User: The target is a Sistotremastrum protein annotated as Tat pathway signal sequence.

Target sequence: MSSVYHRLLSDEKPSNSRDDLESDVGEVIAARSSSKKRALMRVAGFAAFGLSLLTNAYFLGVNSRSSAVTCSSRGQDPVWGVTEPLYSPAQSVVKYEHRVFDKLGVRTPYHTPYDDATDELWRNLYDMGIQKITKDQAALLPNWTEPIPGDEGHYVVSLNVFHQLHCLNYLRMALYPERYGPAEQFGPPLLEGDPTPFDHTDHCVNIIREGITCNADITPDVWQWDERRKMAFPHFDSVHDCRNWDAIVDWAKERKIEDRWDTSIHVGHDHHHHL

Starting minibinder: MDFFDLYRFLQRNGYFSRDEIREFLRENRDYYFSDDSSSSSARSFFGGLSEEVVVNRLSDLVWI

Predicted structure:
Amino acid sequence: MSSVYHRLLSDEKPSNSRDDLESDVGEVIAARSSSKKRALMRVAGFAAFGLSLLTNAYFLGVNSRSSAVTCSSRGQDPVWGVTEPLYSPAQSVVKYEHRVFDKLGVRTPYHTPYDDATDELWRNLYDMGIQKITKDQAALLPNWTEPIPGDEGHYVVSLNVFHQLHCLNYLRMALYPERYGPAEQFGPPLLEGDPTPFDHTDHCVNIIREGITCNADITPDVWQWDERRKMAFPHFDSVHDCRNWDAIVDWAKERKIEDRWDTSIHVGHDHHHHL
Amino acid sequence: MDFFDLYRFLQRNGYFSRDEIREFLRENRDYYFSDDSSSSSARSFFGGLSEEVVVNRLSDLVWI
């Protein structure tokens, strides 16, 4: 904004009355044009405001759907941050519960000395560990599986936690060969010409490592000052967010393959088509 | 001794559950659990393993 209009400098050949008259007509035209511009600006303002409201409603709707999809738990849902969780036929029974782990030194029926009663408790952890599912459920699996011979429309699975518990029990028994025999006796025999023996103990160690790291329990264990010991002493009896183990077991028991699965019978490959 | 061959035999003959496997072993106790008290080295089919240990080991062979 130049406040210095150099009419003196420009020395415009003034017809000031003409300039005043043209200025007056220009002001009237400008006033009418200014009125139309103000009306257009009001319409544009309403349109911009309406677009802003629609944009905000859209983002609120998108954020609500995103929050609803991702806020199925206290932000510690195992599927949090996964946009496409894998199908499991047991997924609908999973709920989370608080569970306090045993204090260091607490004895349970699962501890030594081992006898038939202890072995029964351990074996029962995965006794239901092979399940049958329907054809429609099998079609949704990330990986295909075999149909059950003689049970058309049903397919075999095992929830991986039961294989992990089998592996843990295998390792438990491997520590006590006097009672359970040498661990090496209890795997499939090598077929003639096999180049590499199967080390079942080593396999089970790796399965446990994979299971532990896959689920990665982030419960913080703590150290507390112990006056008798004069040290910070660890405590493992923290509260955990756990899947509802009993409901998963019930799901598995209802679908346990009780009899009739001869693993040496091959039905065929007609079901290998979705993966 | 081949536990896996016995396991496959049991499957094919309808001995699938632990109770069924236990009954089979009891019906054939003299063959599988002979009391070799005349020798400290067991010559029993299962090398001195108890019935319940054998039942659990056989039923576990569906897992690898």

Reply: All structures and binding effects discussed here are computed, not measured.

User: Explain what Arg18Lys/Leu49Trp/Glu52His does to the starting design's binding.

Reply: It impairs predicted binding. Binder Lys18 keeps arginine's salt bridge to target Glu120 but loses the links to Asp127 and Asn124. Binder Leu49 lies against target Tyr180 and Phe186, whereas the bulkier tryptophan meets Gly181 and Pro182, possibly a poorer hydrophobic match. Binder His52 adds contact with target Asp119. The starting design remains the running best.

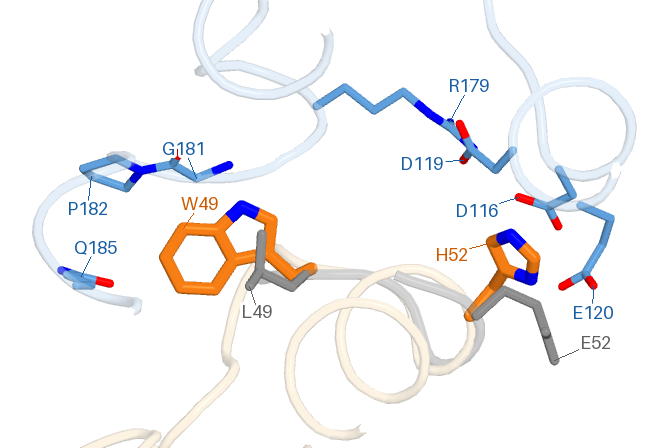
Leu49Trp and Glu52His appear near target Asp116, Asp119, Gly181 and Pro182, with old side chains gray, new ones orange and target residues blue. Dashes in these pictures mark polar contacts in a single prediction; a bond that most other predictions lack is treated as absent in the text.

User: Classify the effect of Phe3Asp/Asp60Gly on binding as increased, decreased, or unchanged.

Reply: Decreased, by prediction, and the variant cannot be placed reliably. In the running best, Phe3 touches target Phe186, while Asp60 forms a salt bridge to target Arg123 and a hydrogen bond to Tyr126. Aspartate is a poor substitute for a hydrophobic ring, and glycine removes the carboxylate and may loosen the third helix.

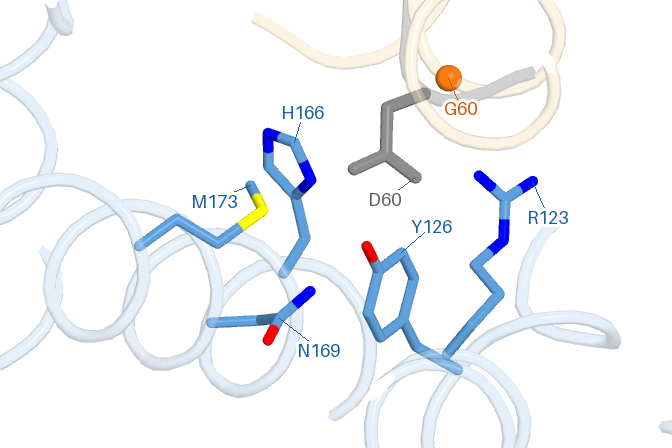
Asp60Gly is shown with target Arg123, Tyr126 and His166.

User: What would you expect from Glu52Arg/Arg57Pro/Ser59Gln?

Reply: Expect much weaker binding, with no dependable pose. Beforehand, binder Glu52 touches target Asp116, and binder Ser59 hydrogen-bonds to target Arg123. Binder Arg57 lies along target Met173 and Phe186 and bonds to Tyr180's backbone. Proline could disrupt the helix carrying these contacts, though its share is not isolated.

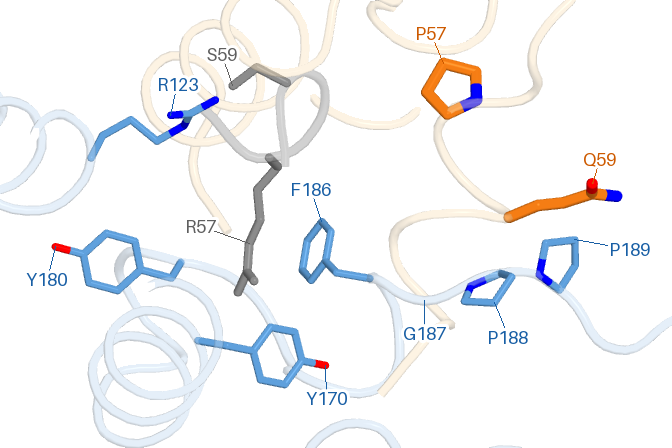
Arg57Pro and Ser59Gln are overlaid on the earlier pose, near target Arg123, Tyr180 and Phe186.

User: What does Arg57Leu/Ser59Tyr do to affinity?

Reply: It lowers predicted affinity, and the new contacts are uncertain. Leucine's side chain cannot reproduce arginine's hydrogen bond to target Tyr180, and tyrosine may be too large for serine's place beside target Arg123.

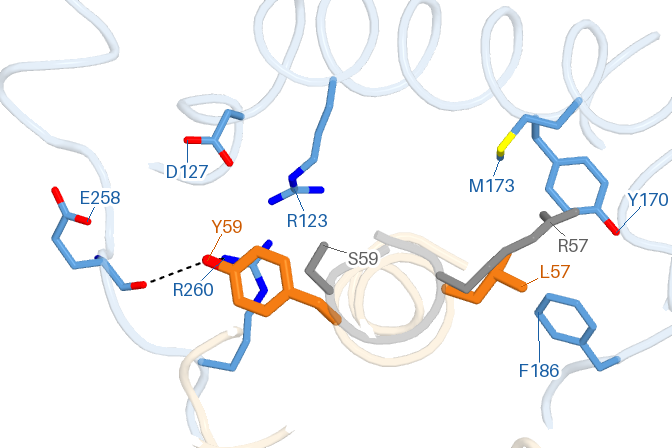
Arg57Leu and Ser59Tyr are shown with target Arg123, Met173 and Phe186.

User: Predict the consequence of Phe3Ala/Phe4Trp/Val62Phe for target engagement.

Reply: Probably stronger engagement, and this becomes the running best. In the binder's first helix, Ala3 still touches target Phe186, and Trp4 keeps target Pro188 and Pro189. Binder Phe62 retains valine's contacts with target Ile130 and Trp261 and also reaches Arg260 and Thr263, so broader packing may contribute. Elsewhere, binder Arg8 gains a hydrogen bond to target Thr263, while binder Arg18 lets go of target Asn124 and Asp127, and binder Ile64 of target His203.

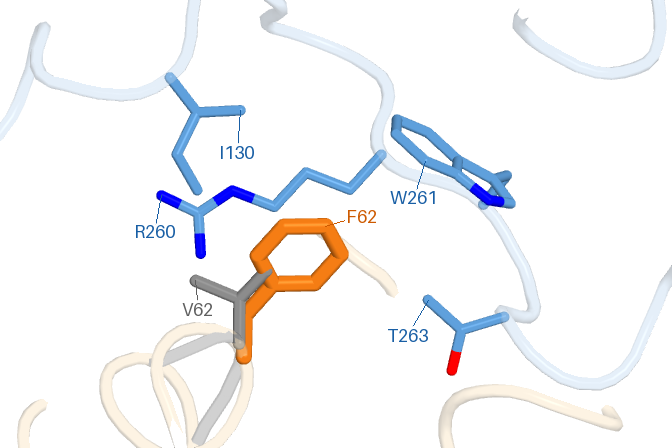
Val62Phe is shown with target Ile130, Arg260, Trp261 and Thr263.

User: Explain briefly how Phe16Trp/Asp60Tyr changes binding.

Reply: It sharply erodes predicted binding, leaving no trustworthy pose. The running best rests loop residue Phe16 on target Arg260 and Trp261, and Asp60 among target Arg123, Tyr126 and His166. The larger rings may crowd either site, and tyrosine also removes a charge.

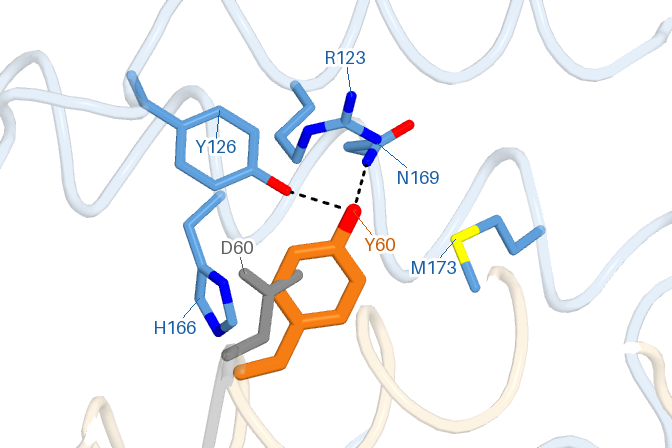
Asp60Tyr is shown with target Arg123, Tyr126 and His166.

User: Explain what Phe16Gln/Asn56Gln/Asp60Tyr does to binding.

Reply: It greatly impairs modelled binding, and the placement is unresolved. Glutamine removes the ring facing target Trp261 and lengthens binder residue 56, which previously touches target Arg123. Tyr60 recurs from the previous round, making it a suspect without proving it responsible.

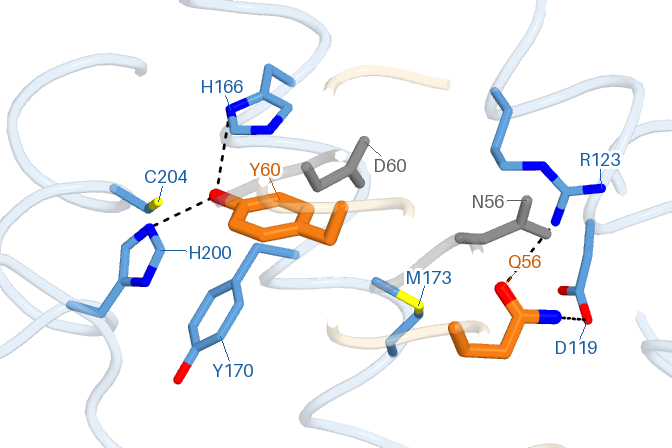
Asp60Tyr and Asn56Gln are shown with target Asp119, Arg123 and His166.

User: Is binding increased, decreased, or unchanged by Gln11Asn/Trp63Leu?

Reply: About unchanged in the predictions, so neither change is kept. Binder Asn11 preserves hydrogen bonding to target Thr263 and adds bonds to the backbone there and at Trp261. Binder Leu63 keeps target Tyr126, Ile130 and His166 but gives up Gly129, Ser158, Phe162 and His163. Either tryptophan's extra reach matters little, or the gains offset its loss.

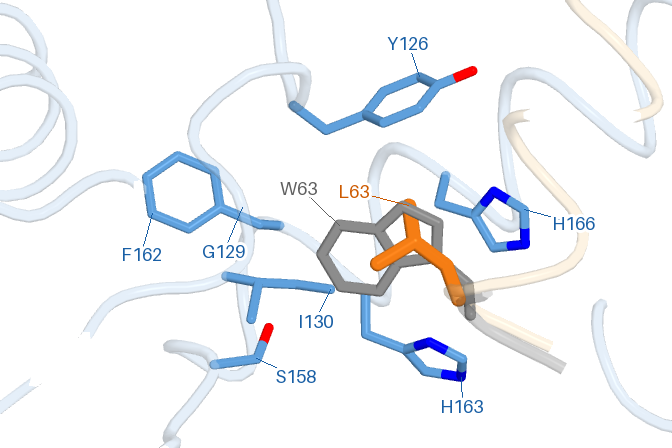
Trp63Leu is shown with target Tyr126, Ile130, Phe162 and His166.

User: What would you expect if Arg18Lys/Asp60Leu were applied?

Reply: Expect far weaker binding, without a credible pose. Lysine retains the charge that pairs binder Arg18 with target Glu120. Leucine resembles aspartate in shape but cannot make its polar bonds to target Arg123 and Tyr126, suggesting that shape alone is insufficient.

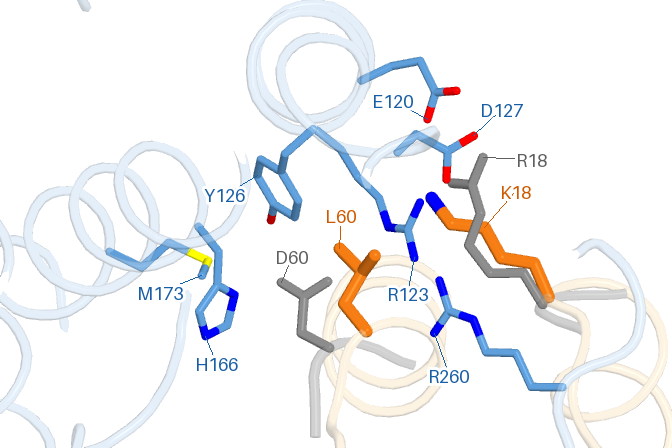
Asp60Leu and Arg18Lys are overlaid on the earlier pose, near target Glu120, Arg123 and Tyr126.

User: What does Gln11His/Arg57Trp/Phe62Thr do to affinity?

Reply: It lowers computed affinity. Binder Trp57 keeps arginine's contacts and adds target Tyr170 and Ala183. However, binder His11 and Arg8 lose their hydrogen bonds to target Thr263, and the small Thr62 reaches only target Ile130. Loosening around target residues 260 to 263 may outweigh the gains, which include a salt bridge from binder Glu20 to target Arg260.

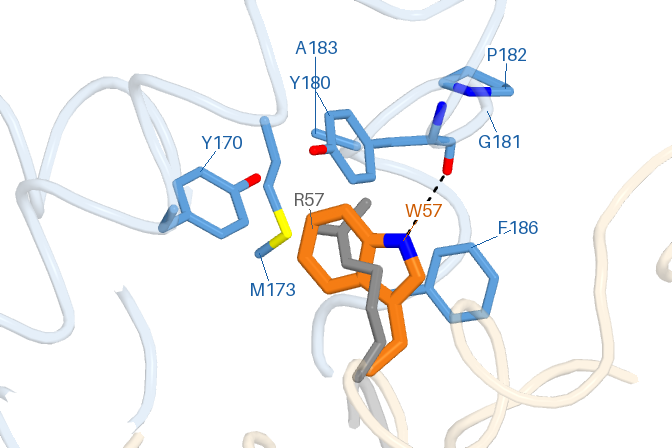
Arg57Trp is shown with target Tyr170, Met173, Tyr180 and Phe186.

User: Predict the consequence of Leu61Met/Trp63Phe for target engagement.

Reply: Probably stronger engagement, and both changes join the running best. Binder Leu61 only grazes target Phe186, whereas flexible methionine settles against it. Binder Phe63 leaves target Ser158, Phe162 and His163, keeps Tyr126, Gly129, Ile130 and His166, and adds Arg123 and Asp127. Either change could improve the fit.

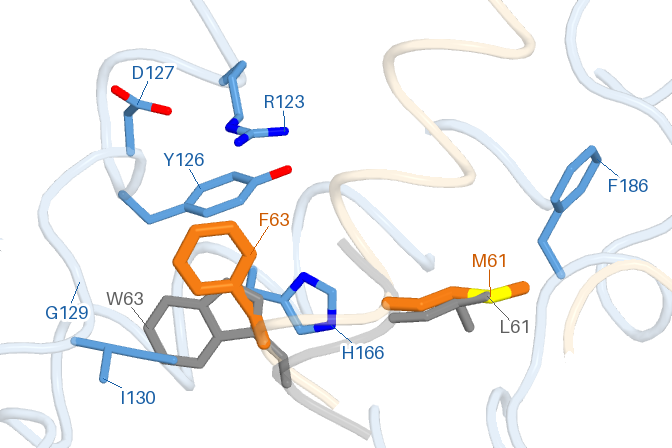
Trp63Phe and Leu61Met are shown with target Tyr126, Ile130, His166 and Phe186.

User: How does Trp4Leu/Arg18Leu/Met61Arg change binding?

Reply: It severely erodes predicted binding, and no reliable arrangement emerges. The changes remove the ring against target Pro188 and Pro189, eliminate the charge paired with target Glu120, and put a charge where methionine meets target Phe186. Any of these could hurt.

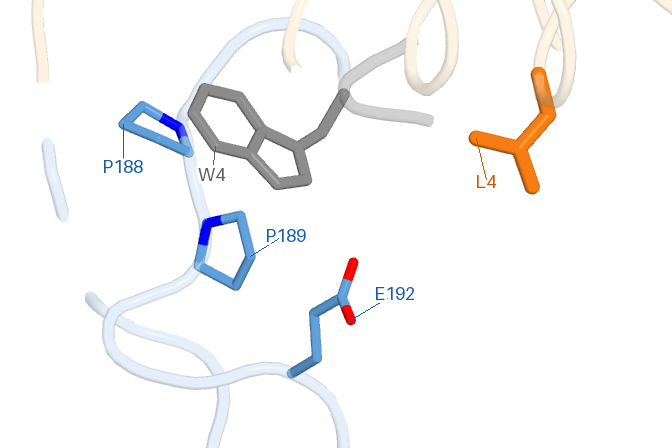
Trp4Leu is overlaid on the earlier pose, near target Pro188, Pro189 and Glu192.

User: Explain what Gln11Lys/Ile64Thr does to binding.

Reply: It impairs predicted binding. Binder Gln11 hydrogen-bonds to target Trp261 and Thr263, but lysine merely brushes Asp262. At the binder's end, Thr64 still touches target Pro188, yet its backbone loses the bonds to His166 and His200. Lost hydrogen bonding at either site is a plausible cause.

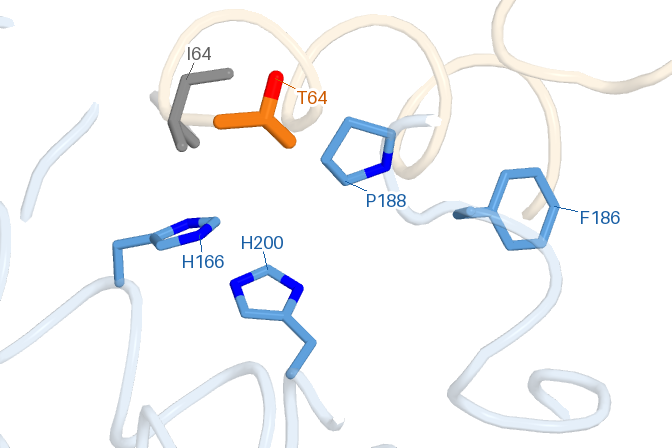
Ile64Thr is shown with target His166, Pro188 and His200.

User: Classify the effect of Phe16Glu/Arg57Leu on binding.

Reply: Greatly decreased, by prediction. Binder Glu16 loses phenylalanine's contacts with target Trp261 and Asp262 and sits near Asp259, which probably repels it. Binder Leu57 keeps target Met173 and Phe186 but not the bond to Tyr180. Binder Gln11 also loses its bond to target Thr263.

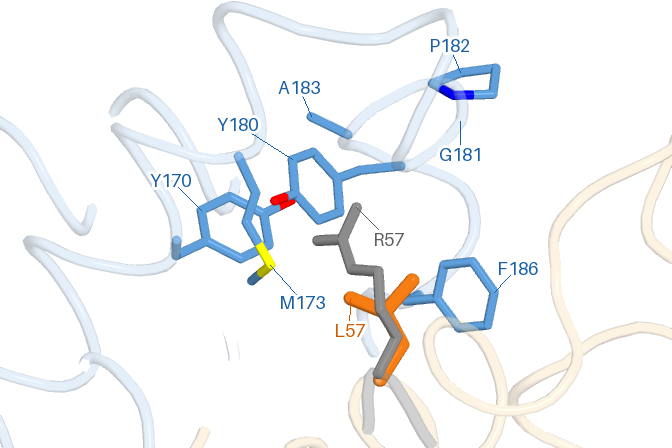
Arg57Leu is shown with target Met173, Tyr180 and Phe186.

User: What would you expect from Arg18Lys/Asp60Pro?

Reply: Expect much weaker binding. Binder Lys18 scarcely reaches target Glu120, losing the salt bridge. Binder Pro60 only skims target Arg123, abandons Tyr126 and His166, and may distort its helix. Nearby, binder Phe62 loses target Trp261, and binder Ile64 its bond to target His200.

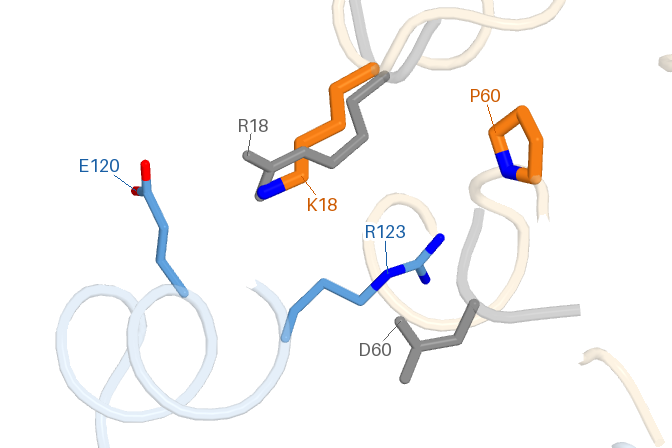
Asp60Pro and Arg18Lys are shown near target Glu120 and Arg123, with the old binder overlaid on the new pose.

User: What does Asp2Pro/Phe16Arg do to affinity?

Reply: It raises predicted affinity, and both changes are kept. Binder position 2 has no stable target contact before or after, though proline can suit a helix's start. Binder Arg16 stays against target Arg260 and Trp261 but leaves Asp259 and Asp262. Binder Ala3 and Phe46 gain target Gln185, and binder Arg12 gains target Asp262, while binder Asp60 loses its salt bridge to target Arg123. Contacts at the changed positions do not explain the improvement.

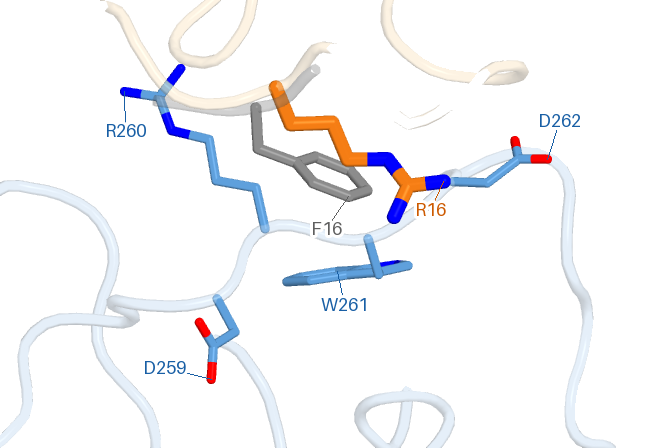
Phe16Arg is shown with target Asp259, Arg260, Trp261 and Asp262.

User: Which design is best overall, and what does this target want from a binder?

Reply: The best carries Asp2Pro/Phe3Ala/Phe4Trp/Phe16Arg/Leu61Met/Val62Phe/Trp63Phe. It is predicted to bind far better than the start, with a confidently modelled interface.

Final sequence: MPAWDLYRFLQRNGYRSRDEIREFLRENRDYYFSDDSSSSSARSFFGGLSEEVVVNRLSDMFFI

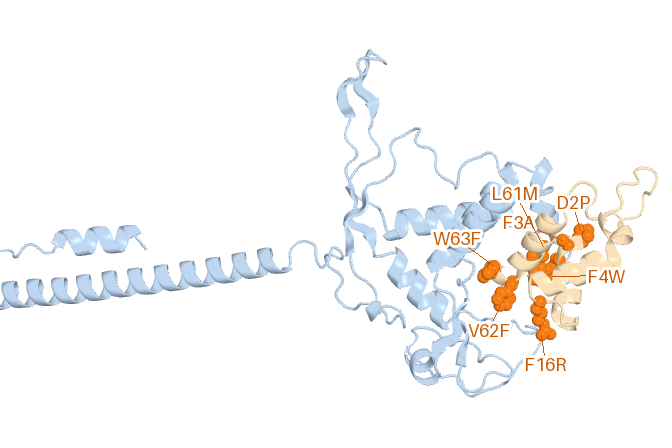
The whole final complex shows the target in pale blue, the binder in pale orange and side chains differing from the start as orange spheres.

Because the changes come in groups, preferences at single positions are inferences. In the binder's third helix, the predictions favor Asp60 hydrogen-bonding to target Tyr126, and Arg57 combining packing with a bond to target Tyr180's backbone. They favor hydrophobic neighbors: Met61 against target Phe186, Phe62 against target Ile130 and Arg260, and Phe63 against target Tyr126, Ile130 and His166, where tryptophan's bulk seems unnecessary. Binder Ile64 offers its backbone to target His166 and His200.

Elsewhere on the binder, they favor an aromatic residue at 4 against target Pro188 and Pro189, an amide at 11 for target Thr263, and arginine at 18 for target Glu120. Position 16 accommodates phenylalanine or arginine. They disfavor designs that replace Asp60 or Arg57, put proline within the third helix, place an acid at 16, or bring charge to 61.